Client: The target is a Tse2 ADP-ribosyltransferase toxin domain-containing protein from an Alphaproteobacteria bacterium.

Target sequence: MGTTTTGLYRRGNSTSLRMDHVRTGPNGDLTVQNRNADDWVIGKSGGVSCFDYTPTPGTGREWTLVKGSTYSDDLYLRDDQNGHWSWEPAVDMKLEDFKDLLRRIGRNFA

Starting minibinder: MTIRISFELTEEEYKEFLKMIEDEDPDLLGFAKVEKDENGIIHVTFEVPVPRYRRRRVRRLLRIIRRFFRRLRRR

Co-folded model of the target and the binder:
Amino acid sequence: MGTTTTGLYRRGNSTSLRMDHVRTGPNGDLTVQNRNADDWVIGKSGGVSCFDYTPTPGTGREWTLVKGSTYSDDLYLRDDQNGHWSWEPAVDMKLEDFKDLLRRIGRNFA
Amino acid sequence: MTIRISFELTEEEYKEFLKMIEDEDPDLLGFAKVEKDENGIIHVTFEVPVPRYRRRRVRRLLRIIRRFFRRLRRR
């Protein structure tokens, strides 16, 4: 189990923080490989963004994860500097497994 | 390394820019600093950290900015 060391914020709409919106193209969030008809994401090659401050521009809802929140060891939470944090697969895994992990931690945001 | 991208918008243009970026990639707004000057002009600065494996984020930002200014020219 990992534990967050700061409050984390992610912009979404009123009903969803879009935690499983993983961009997979050449300019996507992380490296993706097709393996035996499944898409796989490469561990620690990038991920889904959040911030340790509330960004000021924009009109969407800020979803909040409190400091001290626990998360699966299959996720790697990278301190990406300048207040940006990245939720990454800790090891290579299927894209759908990564999305499931993101949905689970996403349910802890309010 | 941090890439800095700056530009100036009227208040109405800024509202349009926000709608476009929120629709395309709202996470990028976390890197934005926005100030309104005494003449009402909005100064937008993006400061994006660029470790080698994260150039994708800057490319997405630049694509959005280019598309936005292309739309403005067509009006």
């Amino acid at each position: 189990m990992g534990t967050t060391t700061t409050g984390l914020y992610r912009r979404g709409n009123s009903t969803s923080l879009r935690m499983d919106h993983v961009r997979t193209g050449p300019n996507g969030d992380l490296t993706v490989q097709n393996r035996n008809a499944d898409d796989w994401v490469i561990g620690k090659s990038g991920g889904v963004s959040c911030f340790d401050y509330t960004p000021t521009p924009g009109t969407g809802r800020e979803w909040t994860l409190v400091k001290g929140s626990t998360y699966s060891d299959d996720l790697y939470l990278r301190d990406d500097q300048n207040g940006h944090w990245s939720w990454e697969p800790a090891v290579d895994m299927k894209l759908e497994d990564f999305k499931d992990l993101l949905r689970r931690i996403g349910r802890n945001f309010a | 390394m941090t890439i800095r991208i700056s530009f100036e918008l009227t208040e109405e243009e800024y509202k349009e820019f926000l709608k476009m970026i929120e629709d395309e990639d709202p996470d990028l707004l976390g890197f934005a600093k926005v100030e309104k000057d005494e003449n009402g002009i909005i100064h937008v600065t993006f400061e994006v950290p660029v470790p080698r494996y994260r150039r994708r984020r800057v490319r997405r930002l630049l694509r959005i900015i280019r598309r936005f200014f292309r739309r403005l020219r067509r009006r």

Consultant: Every structure and binding effect discussed here is a computational prediction, not a measurement.

Client: The first mutant is Tyr14→Phe + Ile64→Leu. In the binder's first helix, Tyr14 grazes target Pro57; in its third, Ile64 has no steady contact. These substitutions would impair recognition of the target. True?

Consultant: Not true; predicted recognition stays about steady. Neither new residue holds a contact, so these peripheral positions probably tolerate conservative swaps. The starting sequence remains the best design so far.

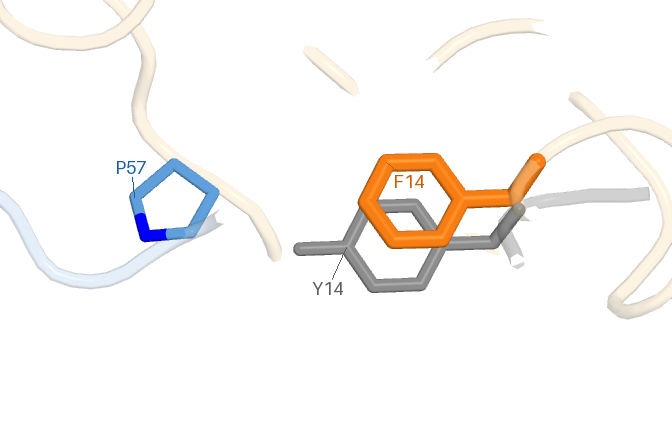
Tyr14→Phe near target Pro57, with the old side chain gray, the new one orange and target residues blue. The close-ups each come from a single predicted structure, whose polar contacts are dashed; the discussion ignores those that don't recur across predictions.

Client: Next is Leu29→Val + Arg56→His. Binder Leu29, in the second helix, rests on target Pro57. Binder Arg56, in the third, lies against target Asn27, Gly28 and Leu30 and hydrogen-bonds to Thr31 and the Ser45 backbone. Is this mutant a stronger binder?

Consultant: No, it's predicted to be weaker, and is set aside. Its placement is too uncertain to read contacts from. Both replacements are shorter and may fall short of their partners.

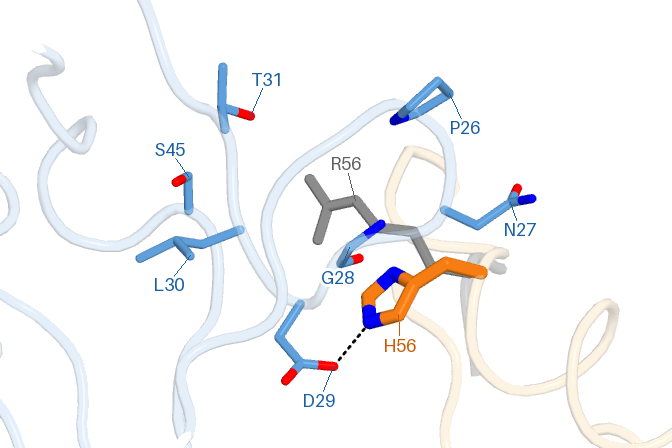
Arg56→His beside target residues Pro26 to Thr31 and Ser45.

Client: Take Phe31→Asp + Arg60→Gln. Binder Phe31, in the second helix, sits against target Phe51 and His84. Binder Arg60, in the third, lies along target Arg23, forms a salt bridge with Asp29 and hydrogen-bonds to the Asn27 and Gly28 backbone. Is this likely to harm binding?

Consultant: Yes, the predicted harm is large, and no reliable pose emerges. Losing an aromatic contact or a salt bridge could each explain it. We keep the starting design.

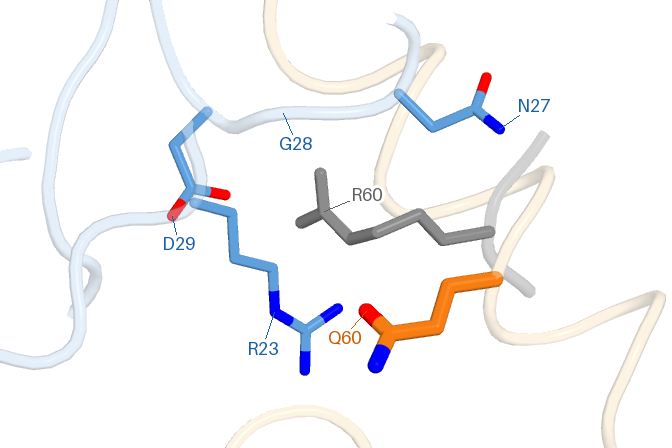
Arg60→Gln with target Arg23, Asn27, Gly28 and Asp29.

Client: Binder Glu24, ending the first helix, hydrogen-bonds through its backbone to target Arg23, while binder Leu29 meets target Pro57. After Glu24→Gln + Leu29→Phe, is the target bound more or less avidly?

Consultant: Less avidly, the model suggests, so neither is kept. The binding mode is unresolved. Glutamine could make the same backbone bond, so the lost charge or the bulky ring seems a likelier cause.

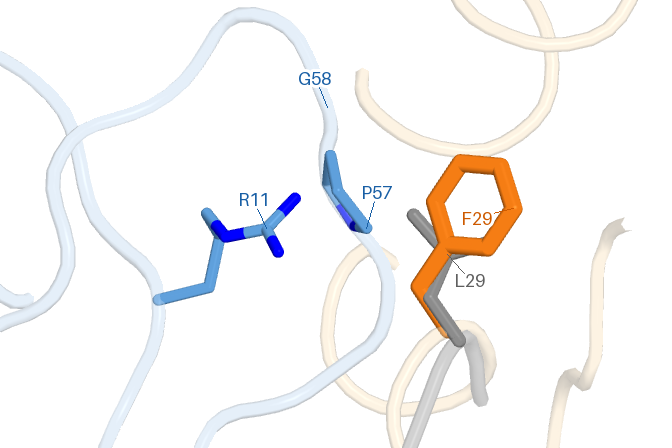
Leu29→Phe near target Arg11, Pro57 and Gly58.

Client: Binder Asp27, in the second helix, pairs with target Arg10 and Arg23 and touches Ser49. Binder Phe31 and Arg60 engage target Phe51 and Asp29, as before. Would Asp27→Val + Phe31→Met + Arg60→Asn be a step backward?

Consultant: Yes, predicted binding worsens sharply, with no dependable pose, and the mutant is dropped. It removes charged partners and an aromatic ring together, so the blame can't be divided.

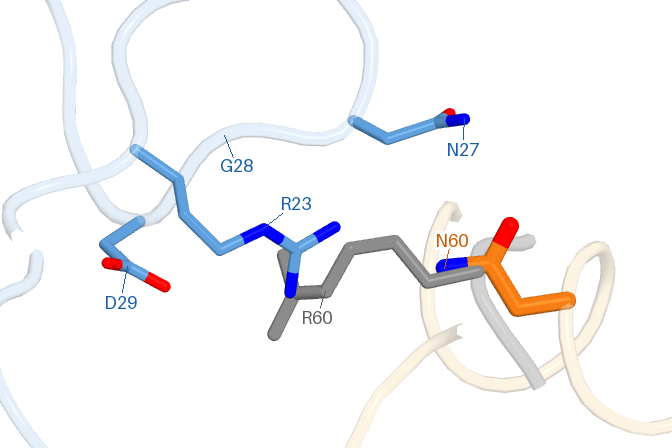
Arg60→Asn with target Arg23, Asn27, Gly28 and Asp29.

Client: Now Leu29→Lys + Phe31→Asp + Pro49→Tyr. The first two binder positions touch target Pro57 and the Phe51/His84 pair; Pro49, in the third strand, touches target Asn82. This would impair recognition. True?

Consultant: True, predicted recognition is badly impaired, and the model can't settle on a placement. Putting charges where nonpolar side chains met the target is a plausible cause. The starting design stays.

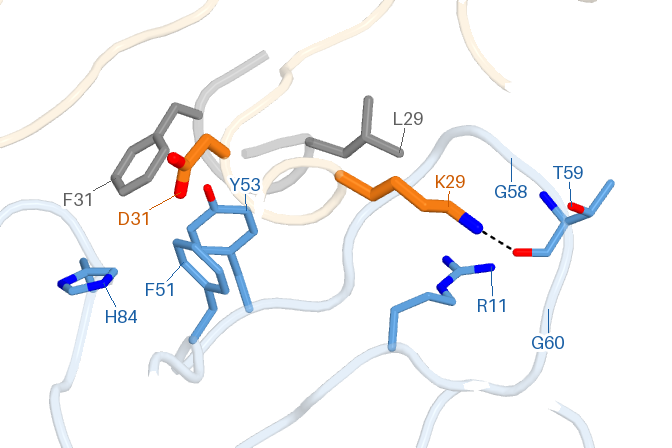
Leu29→Lys and Phe31→Asp near target Arg11, Phe51, Tyr53 and His84.

Client: In the binder's second helix, Pro26 leans on target Arg18, and the Gly30 backbone hydrogen-bonds to target Tyr53. Is Pro26→Ala + Gly30→Glu a stronger binder?

Consultant: No, it's computed to be weaker, so it goes no further. Without a trustworthy pose I can only infer that glutamate crowds a close approach, or that proline helped shape the helix's start.

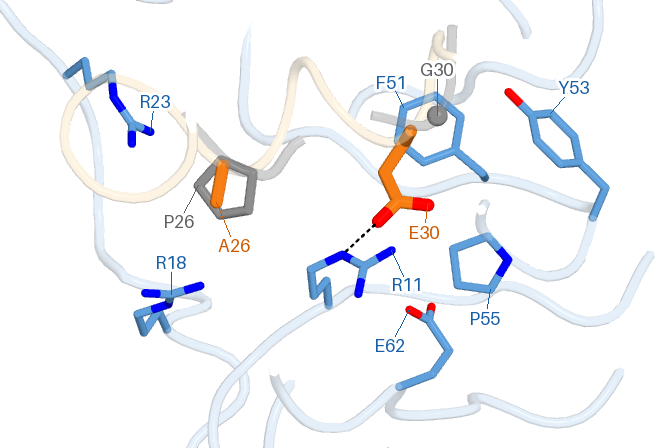
Gly30→Glu and Pro26→Ala near target Arg11, Arg18, Phe51 and Tyr53.

Client: Consider Leu29→Ile + Ala32→Leu + Arg59→Glu. Binder Leu29 rests on target Pro57, which Ala32 in the second strand just brushes. Binder Arg59, in the third helix, lies against target Asn27. Is this likely to be harmful?

Consultant: No, it's predicted to be beneficial, and becomes the best design so far. Ile29 nestles against target Arg11 and Pro55. Leu32 contacts target Thr56 and hydrogen-bonds to it through its own backbone, while Glu59 only skims target Asn27. Better nonpolar fit may help, as may less positive charge near an arginine-rich surface, but no substitution is isolated.

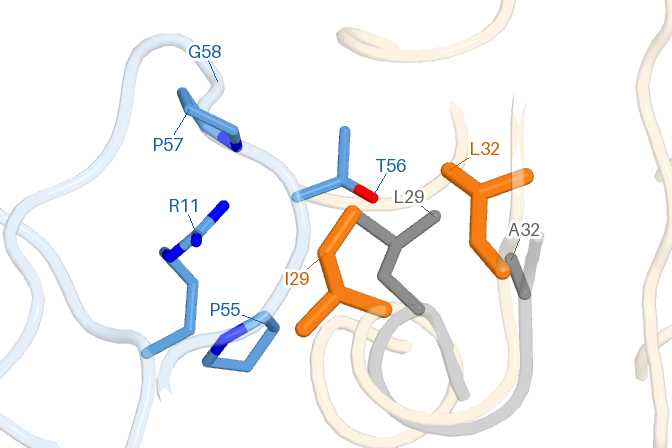
Leu29→Ile and Ala32→Leu with target Arg11 and Pro55 to Gly58.

Client: Binder Lys19 and Ile21 in the first helix, and Ile42 in the third strand, have no lasting target contact. After Lys19→Ala + Ile21→Leu + Ile42→Val, is binding more or less avid?

Consultant: Apparently neither; predicted binding looks about unchanged. The replacements also stay off the target, which probably explains it, although some contacts shift elsewhere. They aren't carried forward.

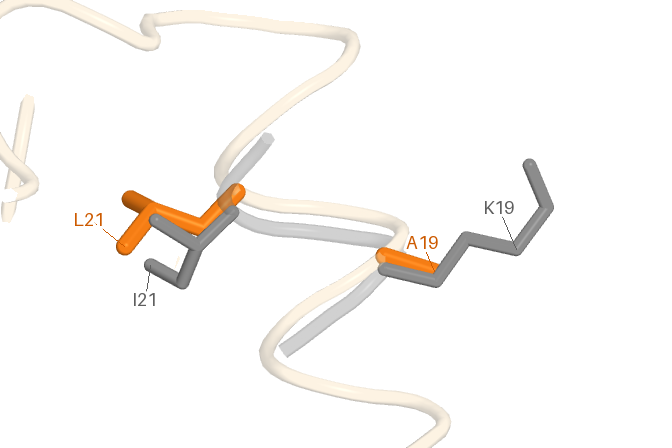
Lys19→Ala and Ile21→Leu, with no target residue close enough to draw.

Client: Binder Val48, in the third strand, makes no steady contact. Binder Arg54, in the following loop, forms a salt bridge with target Asp80 and a hydrogen bond with His84. Would Val48→Ile + Arg54→Asp be a step backward?

Consultant: No, it's a large predicted step forward, and now the best design so far. Neither new residue holds on to the target, so their own contacts don't explain it. Elsewhere, binder Asp27 gains hydrogen bonds to target Ser49, and binder Arg56 to the target's Ser45 backbone. The binder may seat better, perhaps helped by its reduced positive charge.

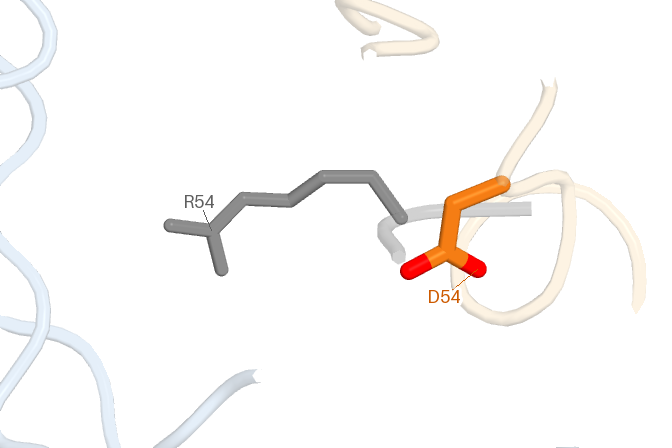
Arg54→Asp, with the old binder laid onto the new pose and no target residue near enough to draw.

Client: Next, Glu22→Asp + Arg52→Trp + Arg63→Thr. Binder Glu22, in the first helix, pairs with target Arg11 and both touches and hydrogen-bonds to the Gly58–Gly60 loop. Binder loop residue Arg52 has no steady partner, and Arg63 in the third helix grazes target Asn27. This would impair recognition. True?

Consultant: True, severely so in the prediction, and it is discarded. Asp22 keeps its bonds to target Arg11 and Thr59 but loses the snug fit and the bonds to that loop's backbone. Binder Asp27 also loses its hydrogen bonds to target Ser49. Trp52 and Thr63 make no stable contact. Aspartate's shorter reach is a plausible cause, though not isolated.

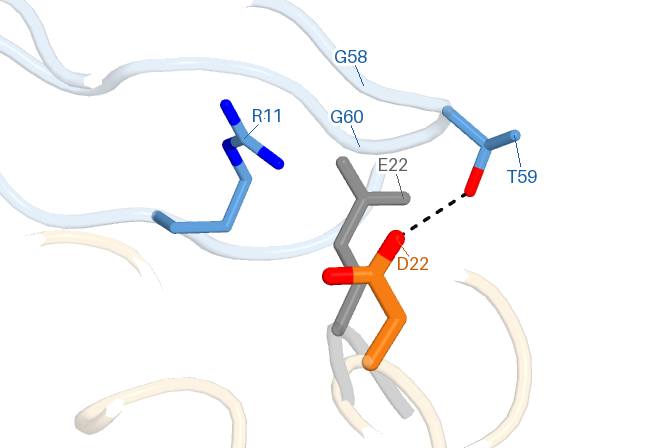
Glu22→Asp with target Arg11, Gly58, Thr59 and Gly60.

Client: The backbone of binder Asp23, in the first helix, hydrogen-bonds to target Arg18. Binder Phe31 meets target Phe51 and His84, and binder Glu59 now rests on target Asn27. Is Asp23→Tyr + Phe31→Asp + Glu59→Arg a stronger binder?

Consultant: No, it's modelled as weaker and isn't kept. Tyr23 hardly reaches target Arg18, Asp31 retains Phe51 but loses His84, and Arg59 still meets Asn27. A carboxylate is probably a poor match for that aromatic patch, though the other substitutions may contribute.

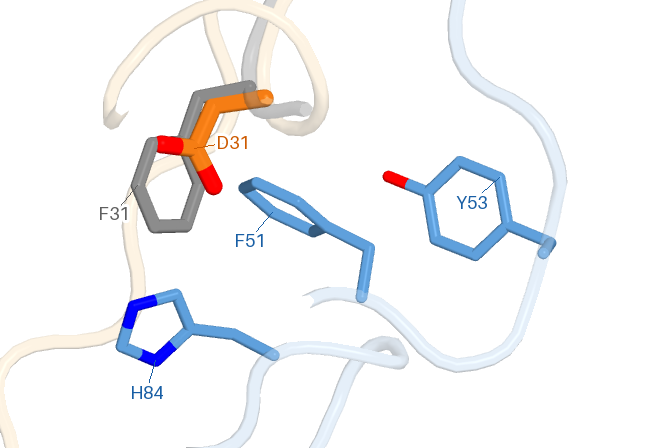
Phe31→Asp beside target Phe51, Tyr53 and His84.

Client: Binder Glu22 holds target Arg11 and the Gly58–Gly60 loop. Binder Arg56 touches target Asn27 and Leu30 and bonds to the Ser45 backbone. Is Glu22→Gly + Arg56→Glu likely to be harmful?

Consultant: Yes, very harmful by prediction, leaving no credible pose, so it is rejected. Glycine has no side chain to pair with arginine, and glutamate can't donate a hydrogen bond to a backbone carbonyl. Either could matter.

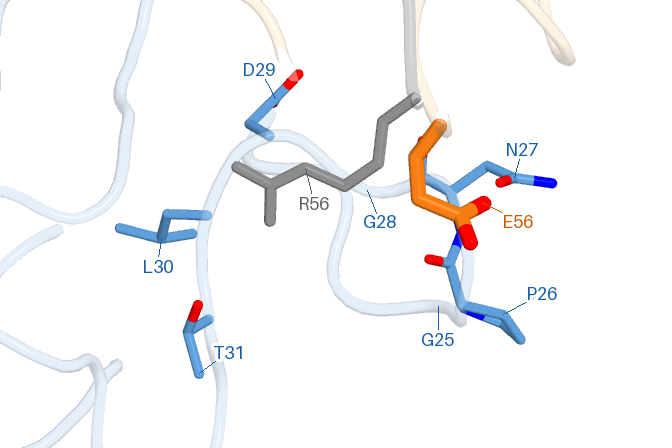
Arg56→Glu laid onto the earlier design's pose, beside target residues Gly25 to Thr31.

Client: Binder Tyr14 now brushes target Thr56, and binder Asp25, in the loop between the first two helices, forms a salt bridge with target Arg23. After Tyr14→Phe + Asp25→Glu, is binding more or less avid?

Consultant: More avid, according to the model, making this the best design so far. Phe14 still brushes Thr56 and Glu25 keeps the salt bridge. The backbone of binder Glu24 gains a bond to target Arg23, and binder Ile29 reaches target Phe51, though Leu32 loses its bond to target Thr56. Tyr14→Phe appeared earlier in a neutral mutant, which hints that the longer acid is responsible.

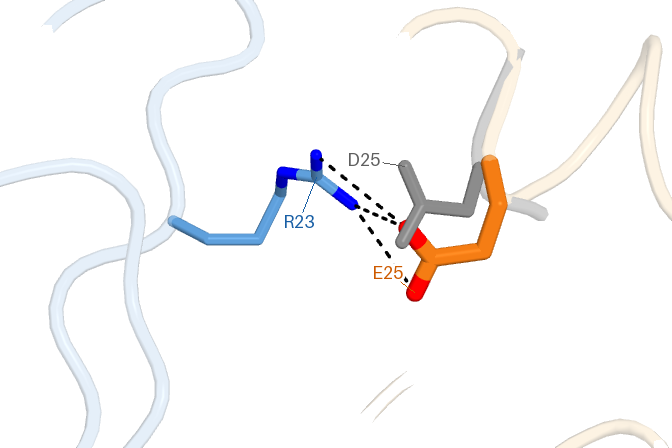
Asp25→Glu beside target Arg23.

Client: Binder Glu25 pairs with target Arg23, and binder Glu59 lies on target Asn27. Would Glu25→Asp + Glu59→Arg be a step backward?

Consultant: Yes, predicted binding worsens greatly, so both glutamates stay. Asp25 keeps the salt bridge and Arg59 even adds a hydrogen bond to target Asn27. However, binder Asp27 loses its hydrogen bonds to target Ser49, and binder Glu22 fits less closely against target Arg11. The shorter acid or the added positive charge may unsettle the fit.

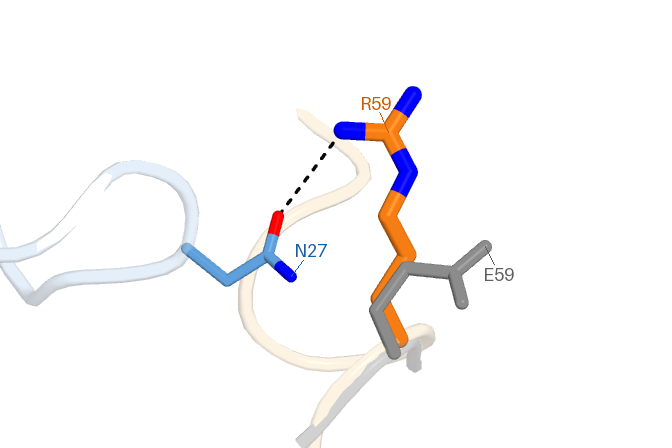
Glu59→Arg beside target Asn27.

Client: Take Leu32→Phe + Arg60→Met. Binder Leu32 now only skims target Thr56, while binder Arg60 pairs with target Asp29 and bonds to the Asn27 and Gly28 backbone. This would impair recognition. True?

Consultant: True, the predicted loss is large, and the pose becomes uncertain. Methionine is long but offers neither arginine's charge nor its hydrogen-bond donors. The bigger Phe32 may also interfere. Neither is kept.

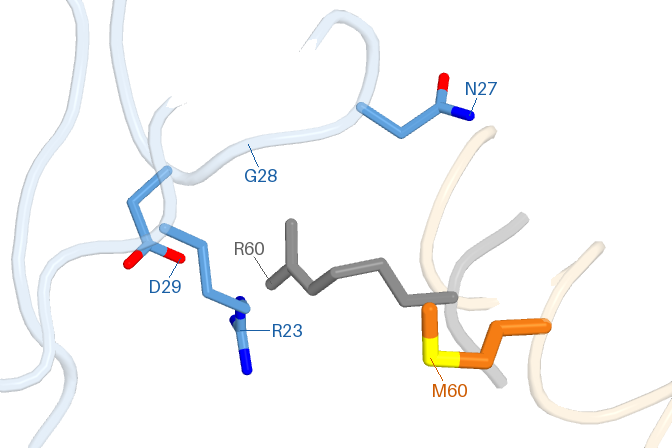
Arg60→Met with target Arg23, Asn27, Gly28 and Asp29.

Client: Which design is best overall?

Consultant: The one carrying Tyr14→Phe + Asp25→Glu + Leu29→Ile + Ala32→Leu + Val48→Ile + Arg54→Asp + Arg59→Glu. It is predicted to bind far better than the start, with a confidently modelled interface.

Final sequence: MTIRISFELTEEEFKEFLKMIEDEEPDLIGFLKVEKDENGIIHVTFEIPVPRYDRRRVERLLRIIRRFFRRLRRR

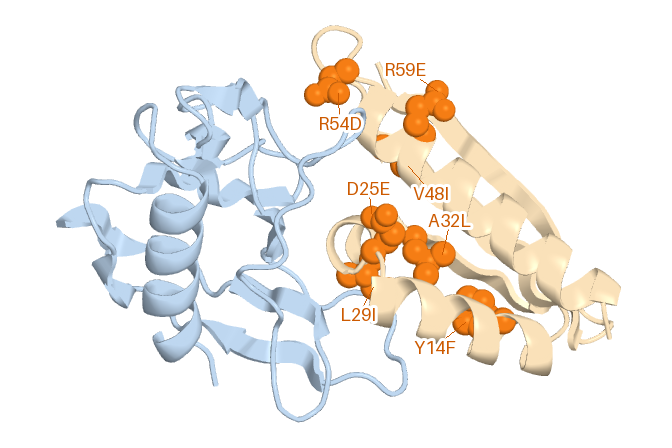
The final complex, with the target pale blue, the binder pale orange and side chains that differ from the start as orange spheres.

Client: What does this target want from a binder?

Consultant: The predictions favor acids facing its arginines: binder Glu22 for target Arg11 and the Gly58–Gly60 loop, Glu25 for target Arg23, and Asp27 for target Arg10, Arg23 and Ser49. They favor a nonpolar second helix, with Pro26 against target Arg11, Ile29 against Arg11, Phe51 and Pro55, a small Gly30 by Tyr53, and Phe31 on Phe51 and His84. In the binder's third helix, they favor Arg56 and Arg60 to engage the target's Asn27–Asp29 loop and Ser45, alongside acids at binder positions 54 and 59.

They disfavor shortening binder Glu22, putting a charge at 31, replacing Arg56 or Arg60, and restoring arginine at 59. Every mutant combined substitutions, so these preferences for individual positions remain inferences.